Antibody mutations at the interface with a DUF3630 family protein

The starting design is an antibody Fv modelled against a DUF3630 family protein from Pseudomonadota, which it meets mainly through its three heavy-chain CDR loops and CDR-L3. All structures and outcomes are computed, with a model's score for the interface standing in for measurement.

Target sequence: MAKTYLFLKPSELPLSASDLSAESVSPIGAEEVATCLKQALPSLAWSSPTEASGETENGWVEFSQPGEGSTRSLALRCSLRSDYSSLVQSLCDRFGWVAFDQTPMMFQPHRIPTAV

Starting design: VH: QVQLPESGPRLVKPSETLSLTCSVSGESINSNGYIWTWIRQHPGKGLEWIGNIYPNGDTNYSPSLKTRLTISIDTSKNQFYLRLNSATAADTAVYYCARFDLRFSEEAGLYPYIAVWGQGTTVTVSS VL: DIVMTQSPLSLPVTPGEPASISCRSSQSLLNIGGYYSLDWYLQKPGQSPQLLIYLYSNRASGVPDRFSGSGSGTYFTLKISRVEAEDVGVYYCMQNSQKPYTFGQGTKVEIK

Numbering is sequential along each chain and follows no antibody scheme. In CDR-H3, heavy Phe104 lies against target Thr4, Tyr5, Leu6, Asp101 and Gln102, while heavy Glu106 meets target Thr4 and heavy Leu110 meets target Phe100. Heavy Gly33 shares a backbone hydrogen bond with target Val116. Heavy Tyr54, heavy Asn60 and light Lys99 hydrogen-bond to the target backbone between Ala17 and Leu20, and light Gln98 bonds to target Glu23. Each step mutates the template, meaning the best design so far, and is compared with it.

Step 1 changes heavy leucine 102 to threonine and heavy leucine 110 to serine, and predicted affinity falls sharply. In the template, Leu102 grazes target Pro104 and Val116, and Leu110 rests on target Phe100. The mutant cannot be placed reliably. Losing hydrophobic surface from CDR-H3 is a plausible cause, though either mutation could be responsible.

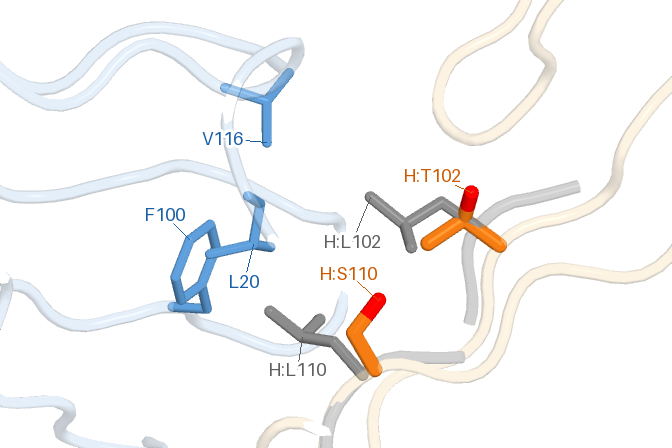
Heavy leucine 102 to threonine and leucine 110 to serine, with old side chains gray, new ones orange, and target Leu20, Phe100 and Val116 blue. Each close-up shows one of several predicted models, with close polar atoms joined by dashes; the description keeps to bonds found in a majority of the models.

Step 2 changes heavy phenylalanine 104 to glutamate, heavy glutamate 106 to aspartate and light glycine 34 to leucine. The result is far inferior by the score. Both heavy residues originally touch target Thr4, while light Gly34 has no consistent partner. No dependable complex emerges, but a charge may be a poor replacement for the ring beside target Leu6 and Asp101.

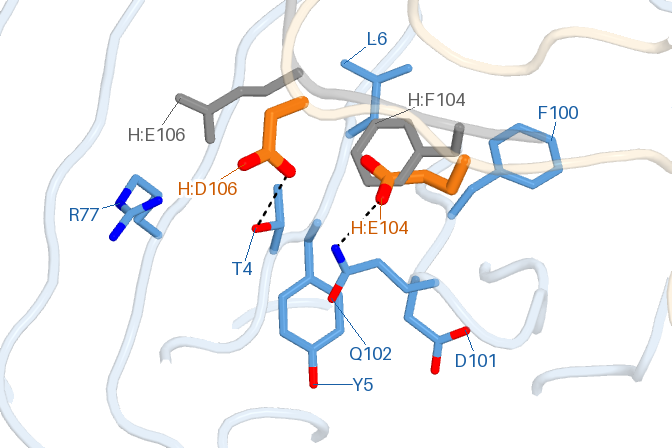
Heavy phenylalanine 104 to glutamate and glutamate 106 to aspartate, with target Thr4, Leu6, Arg77 and Asp101.

Step 3 changes heavy glycine 33 to alanine, and predicted affinity falls. This CDR-H1 position loses its backbone bond to target Val116, and the alanine only brushes target Thr103 and Pro104. Light Gln98 also loses its bond to target Glu23. Even a methyl group appears to hinder the close approach of the two backbones.

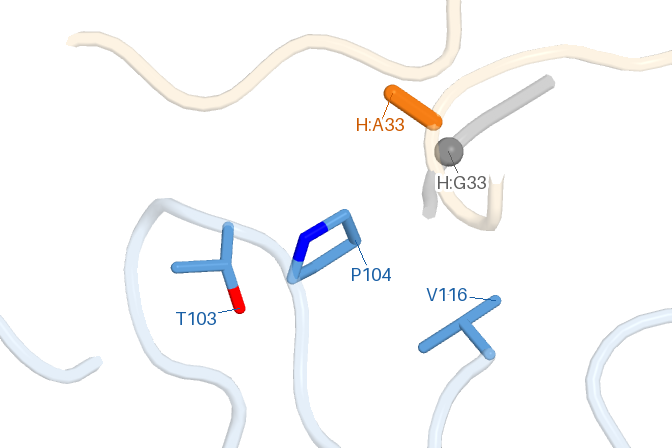
Heavy glycine 33 to alanine, with target Thr103, Pro104 and Val116.

Step 4 changes heavy leucine 110 and light leucine 30 to isoleucine, leaving predicted affinity about level. Heavy Ile110 keeps the contact with target Phe100 and adds target Leu6 and Leu20. Light position 30, previously without a stable contact, just reaches target Ala22. Similar hydrophobic side chains seem tolerated, but the added contacts bring no clear gain, and the template stays.

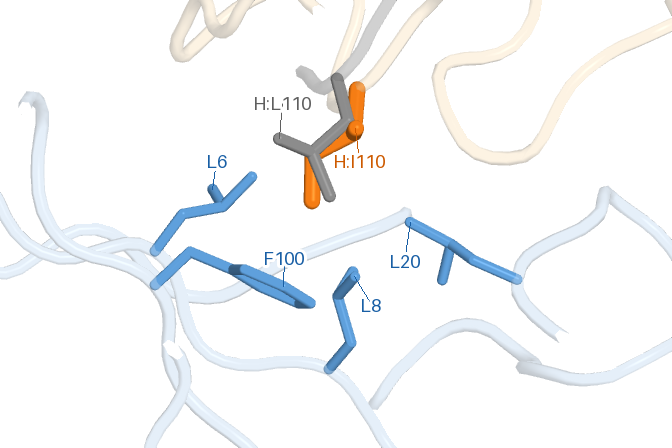
Heavy leucine 110 to isoleucine, with target Leu6, Leu8, Leu20 and Phe100.

In step 5, heavy asparagine 32 to leucine and light lysine 99 to tyrosine give a design far inferior by the score. Asn32 sits loosely by target Thr103 to Met105, Ala115 and Val116, while Lys99 bonds to the backbone of target Ser18 and Leu20. Losing those bonds may matter, but the mutant's placement is uncertain and the two effects cannot be separated.

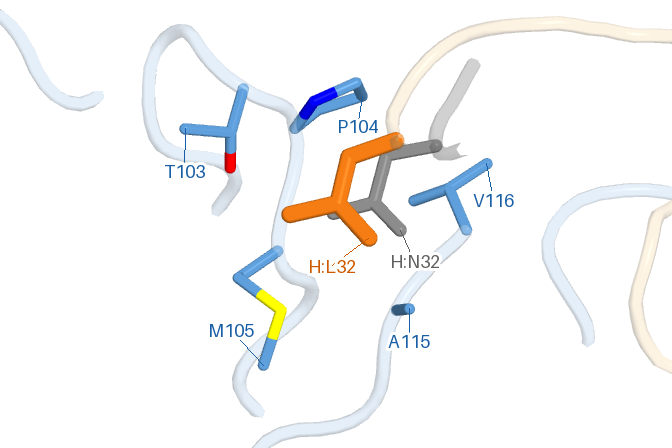
Heavy asparagine 32 to leucine, with target Pro104, Met105, Ala115 and Val116.

Step 6 changes heavy asparagine 32 to serine and heavy phenylalanine 104 to leucine, and predicted affinity rises. Where asparagine made only glancing contact, Ser32 hydrogen-bonds to the backbone of target Pro104 and Val116 and sits against target Ala115. Leu104 keeps the ring's partners except target Tyr5. A short hydroxyl side chain plausibly suits this exposed backbone, although neither mutation is tested alone. Both enter the template.

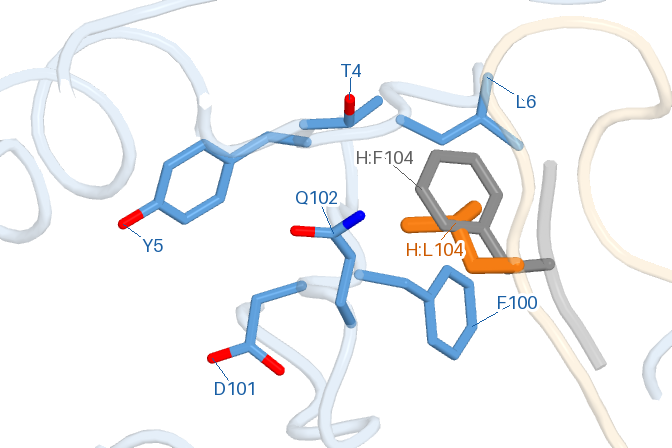
Heavy phenylalanine 104 to leucine, with target Thr4 to Leu6 and Phe100 to Gln102.

With heavy aspartate 58 to glutamine and light asparagine 31 to glutamate, step 7 is inferior by the score. In CDR-H2, Gln58 retains the hydrogen bonds to target Ser16 and Ser18 and adds packing against the latter. Light position 31 skims target Arg72 before and after, and heavy Leu104 gains target Phe100. These contacts do not explain the decline.

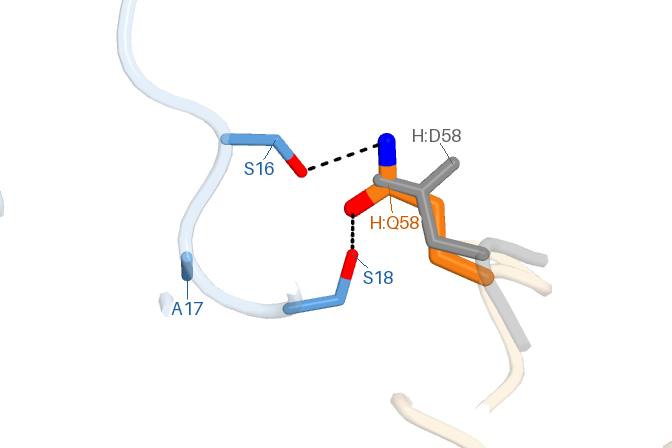
Heavy aspartate 58 to glutamine, with target Ser16, Ala17 and Ser18.

Step 8 changes heavy glycine 33 to valine, and predicted affinity falls steeply. The template's backbone bond to target Val116 gives way to a complex too uncertain to interpret. A branched side chain probably aggravates the crowding suggested by alanine.

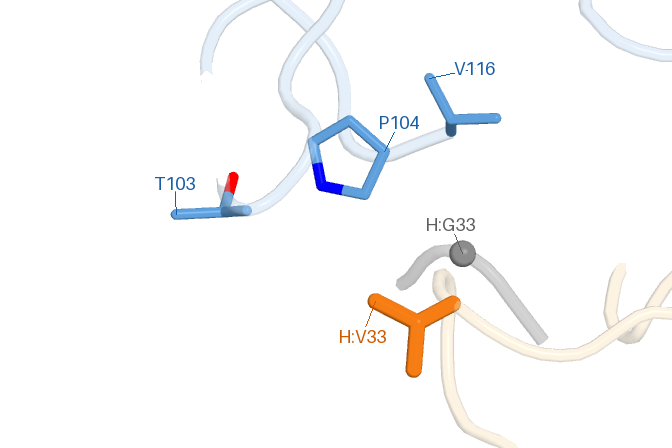
Heavy glycine 33 to valine, with target Thr103, Pro104 and Val116.

Step 9, light isoleucine 32 to valine, is superior by the score. This CDR-L1 residue stays against target Leu20, Ser21 and Val25 but releases target Leu8, while heavy Leu104 gains target Phe100. The smaller hydrophobic side chain may let the interface settle more comfortably. Light Val32 joins the template.

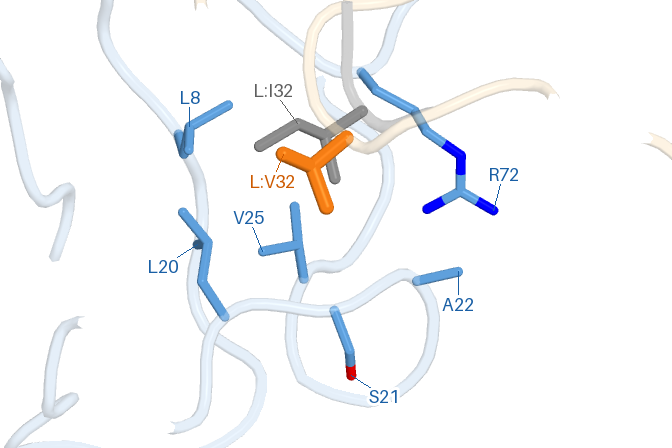
Light isoleucine 32 to valine, with target Leu8, Leu20, Ser21 and Val25.

Step 10 changes heavy leucine 104 to glutamate, and predicted affinity falls a long way. The glutamate gains a hydrogen bond to target Thr4 but loses target Phe100 and Asp101, while light Val32 picks up target Leu8. The likely cost is burying a negative charge in a partly hydrophobic patch beside an aspartate, which could also contribute to step 2.

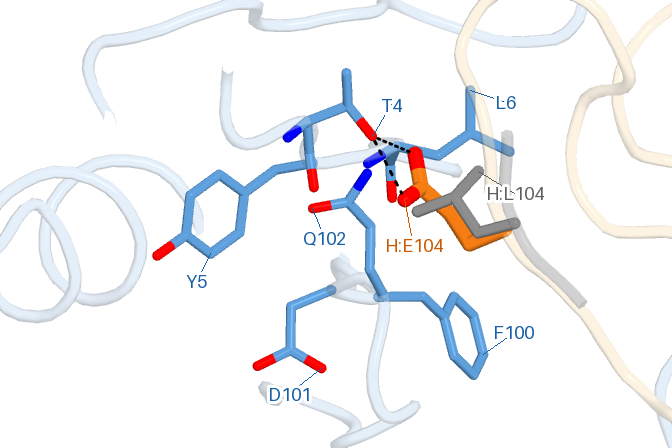
Heavy leucine 104 to glutamate, with target Thr4, Leu6, Phe100 and Asp101.

Step 11, heavy asparagine 60 to lysine, is inferior by the score. A hydrogen bond to the backbone of target Ser18 is exchanged for packing there and a salt bridge to target Asp19. Heavy Leu102 gains target Val116, but heavy Tyr54 and Leu104 lose their packing against target Ala17 and Phe100, respectively. The new charge pair apparently does not repay those losses.

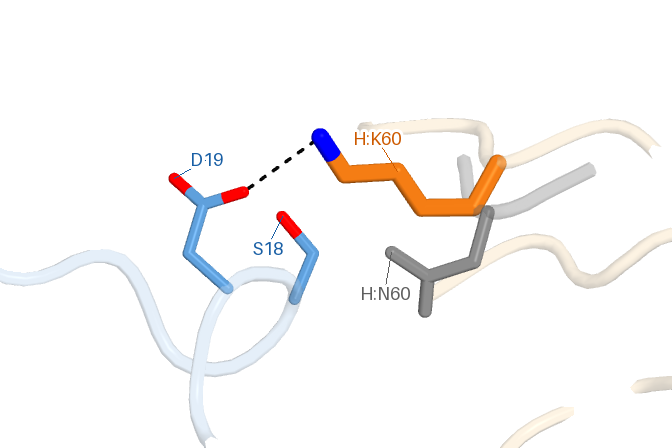
Heavy asparagine 60 to lysine, with target Ser18 and Asp19.

Step 12 changes heavy glycine 33 to arginine and is far inferior by the score. No trustworthy arrangement replaces the one in which glycine bonds to target Val116. Together with alanine and valine, this suggests that the position needs glycine's small size or backbone freedom.

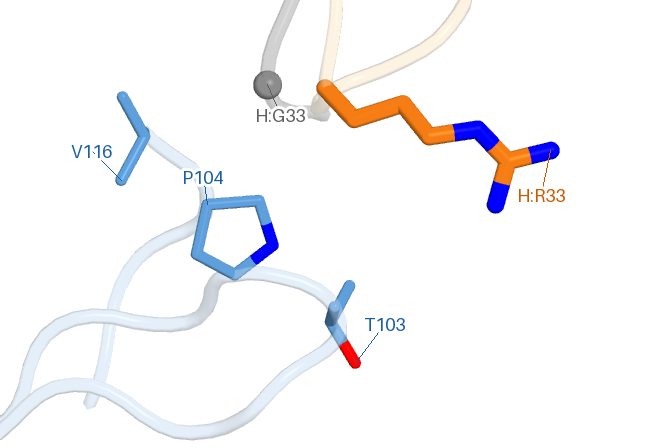
Heavy glycine 33 to arginine, with target Thr103, Pro104 and Val116.

Step 13 changes heavy proline 55 to leucine, and predicted affinity is essentially unchanged. Either residue makes only marginal contact with target Val116, so this CDR-H2 position seems peripheral. The template keeps proline.

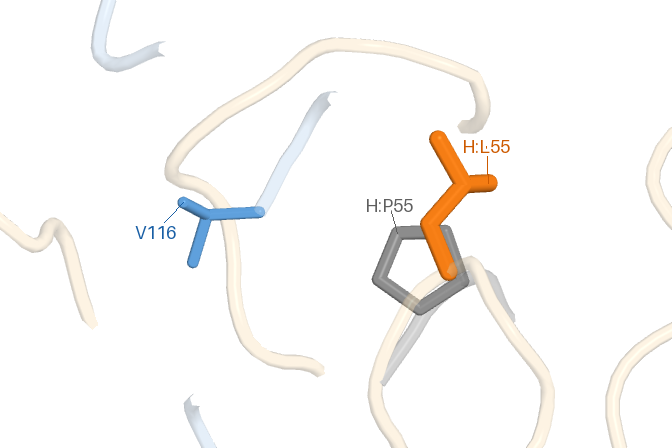
Heavy proline 55 to leucine, with target Val116.

Step 14 combines heavy tyrosine 111 to alanine, heavy proline 112 to leucine and light asparagine 31 to aspartate. Predicted affinity rises. Neither heavy position has a lasting target contact before or after, while light position 31 goes from skimming target Arg72 to bonding with it through its own backbone. Heavy Leu102, heavy Ala108 and light Leu30 gain packing against target Val116, Pro66 and Arg72, respectively, although heavy Glu106 loses a salt bridge to target Arg77. The loops may have shifted, but no single mutation can be credited. All three are carried forward.

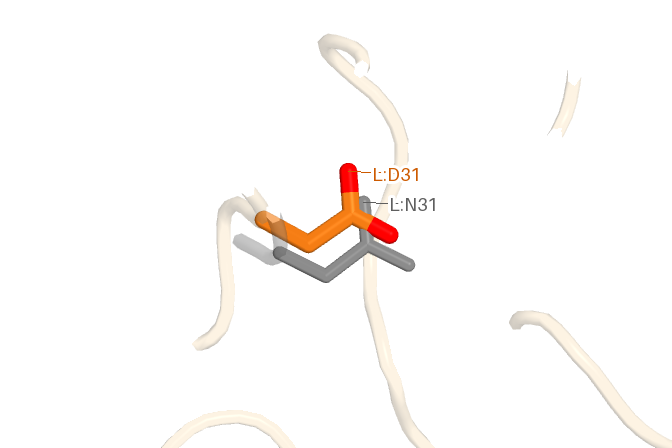
Light asparagine 31 to aspartate, with no target residue near enough to be drawn.

Step 15 changes heavy tyrosine 34 to arginine, heavy alanine 108 to leucine and light glycine 33 to leucine, and predicted affinity falls sharply. Heavy Arg34 grazes target Val116, where tyrosine had no regular partner, and heavy position 108 loses target Pro66. Light position 33 trades its backbone bond to target Ser73 for contact with target Leu6 and Leu8. Heavy Asp58, heavy Leu104 and light Leu30 also lose packing, suggesting that the added bulk unsettles the wider interface.

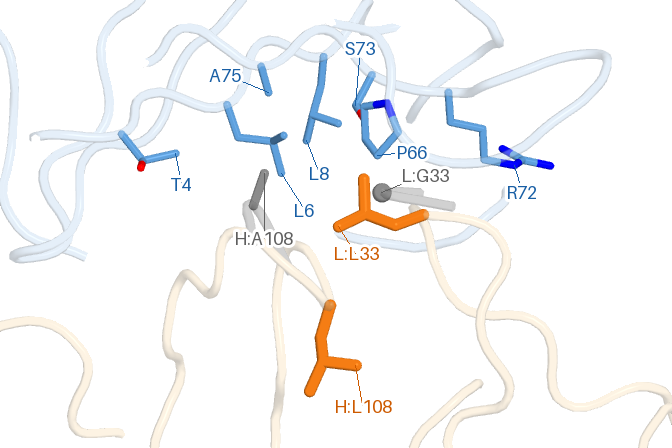
Light glycine 33 to leucine and heavy alanine 108 to leucine, with target Leu6, Leu8, Pro66 and Ser73.

The best design is the template from step 14, far superior to the start by the score and with a confidently predicted interface. It carries heavy Ser32, Leu104, Ala111 and Leu112, and light Asp31 and Val32.

Final design: VH: QVQLPESGPRLVKPSETLSLTCSVSGESINSSGYIWTWIRQHPGKGLEWIGNIYPNGDTNYSPSLKTRLTISIDTSKNQFYLRLNSATAADTAVYYCARFDLRLSEEAGLALYIAVWGQGTTVTVSS VL: DIVMTQSPLSLPVTPGEPASISCRSSQSLLDVGGYYSLDWYLQKPGQSPQLLIYLYSNRASGVPDRFSGSGSGTYFTLKISRVEAEDVGVYYCMQNSQKPYTFGQGTKVEIK

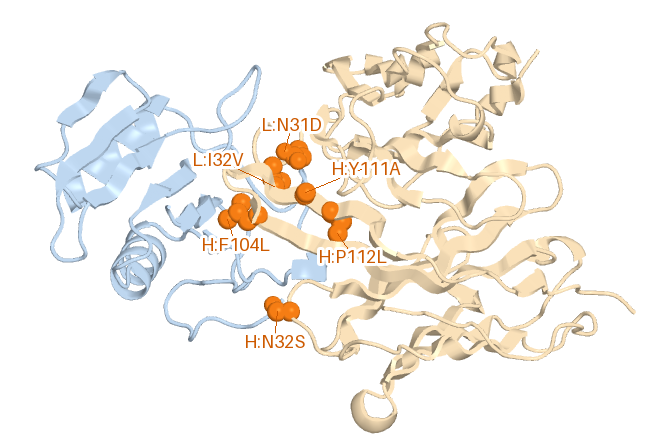
The final complex, with the target pale blue, the binder pale orange and side chains that differ from the start as orange spheres.

The predictions favor moderately sized hydrophobic side chains at the center of this interface: heavy Leu104 against target Thr4 to Leu6 and Phe100 to Gln102, leucine or isoleucine at heavy 110 against target Phe100, and light Val32 against target Leu8, Leu20 and Val25. At the target's C terminus they favor glycine at heavy 33, accompanied by the small polar heavy Ser32 and hydrophobic heavy Leu102. Short polar residues, heavy Asp58 and Asn60, suit the target's Ser16 to Ser18 stretch, while the backbones of light Asp31, Gly33 and Gly34 bond to target Arg72, Ser73 and Glu68, respectively.

The clearest things to avoid are a side chain at heavy 33, a negative charge at heavy 104 and lysine at heavy 60. Combined mutations also warn, less certainly, against making the CDR-H3 leucines at 102 and 110 polar or enlarging heavy Ala108 and the CDR-L1 glycines.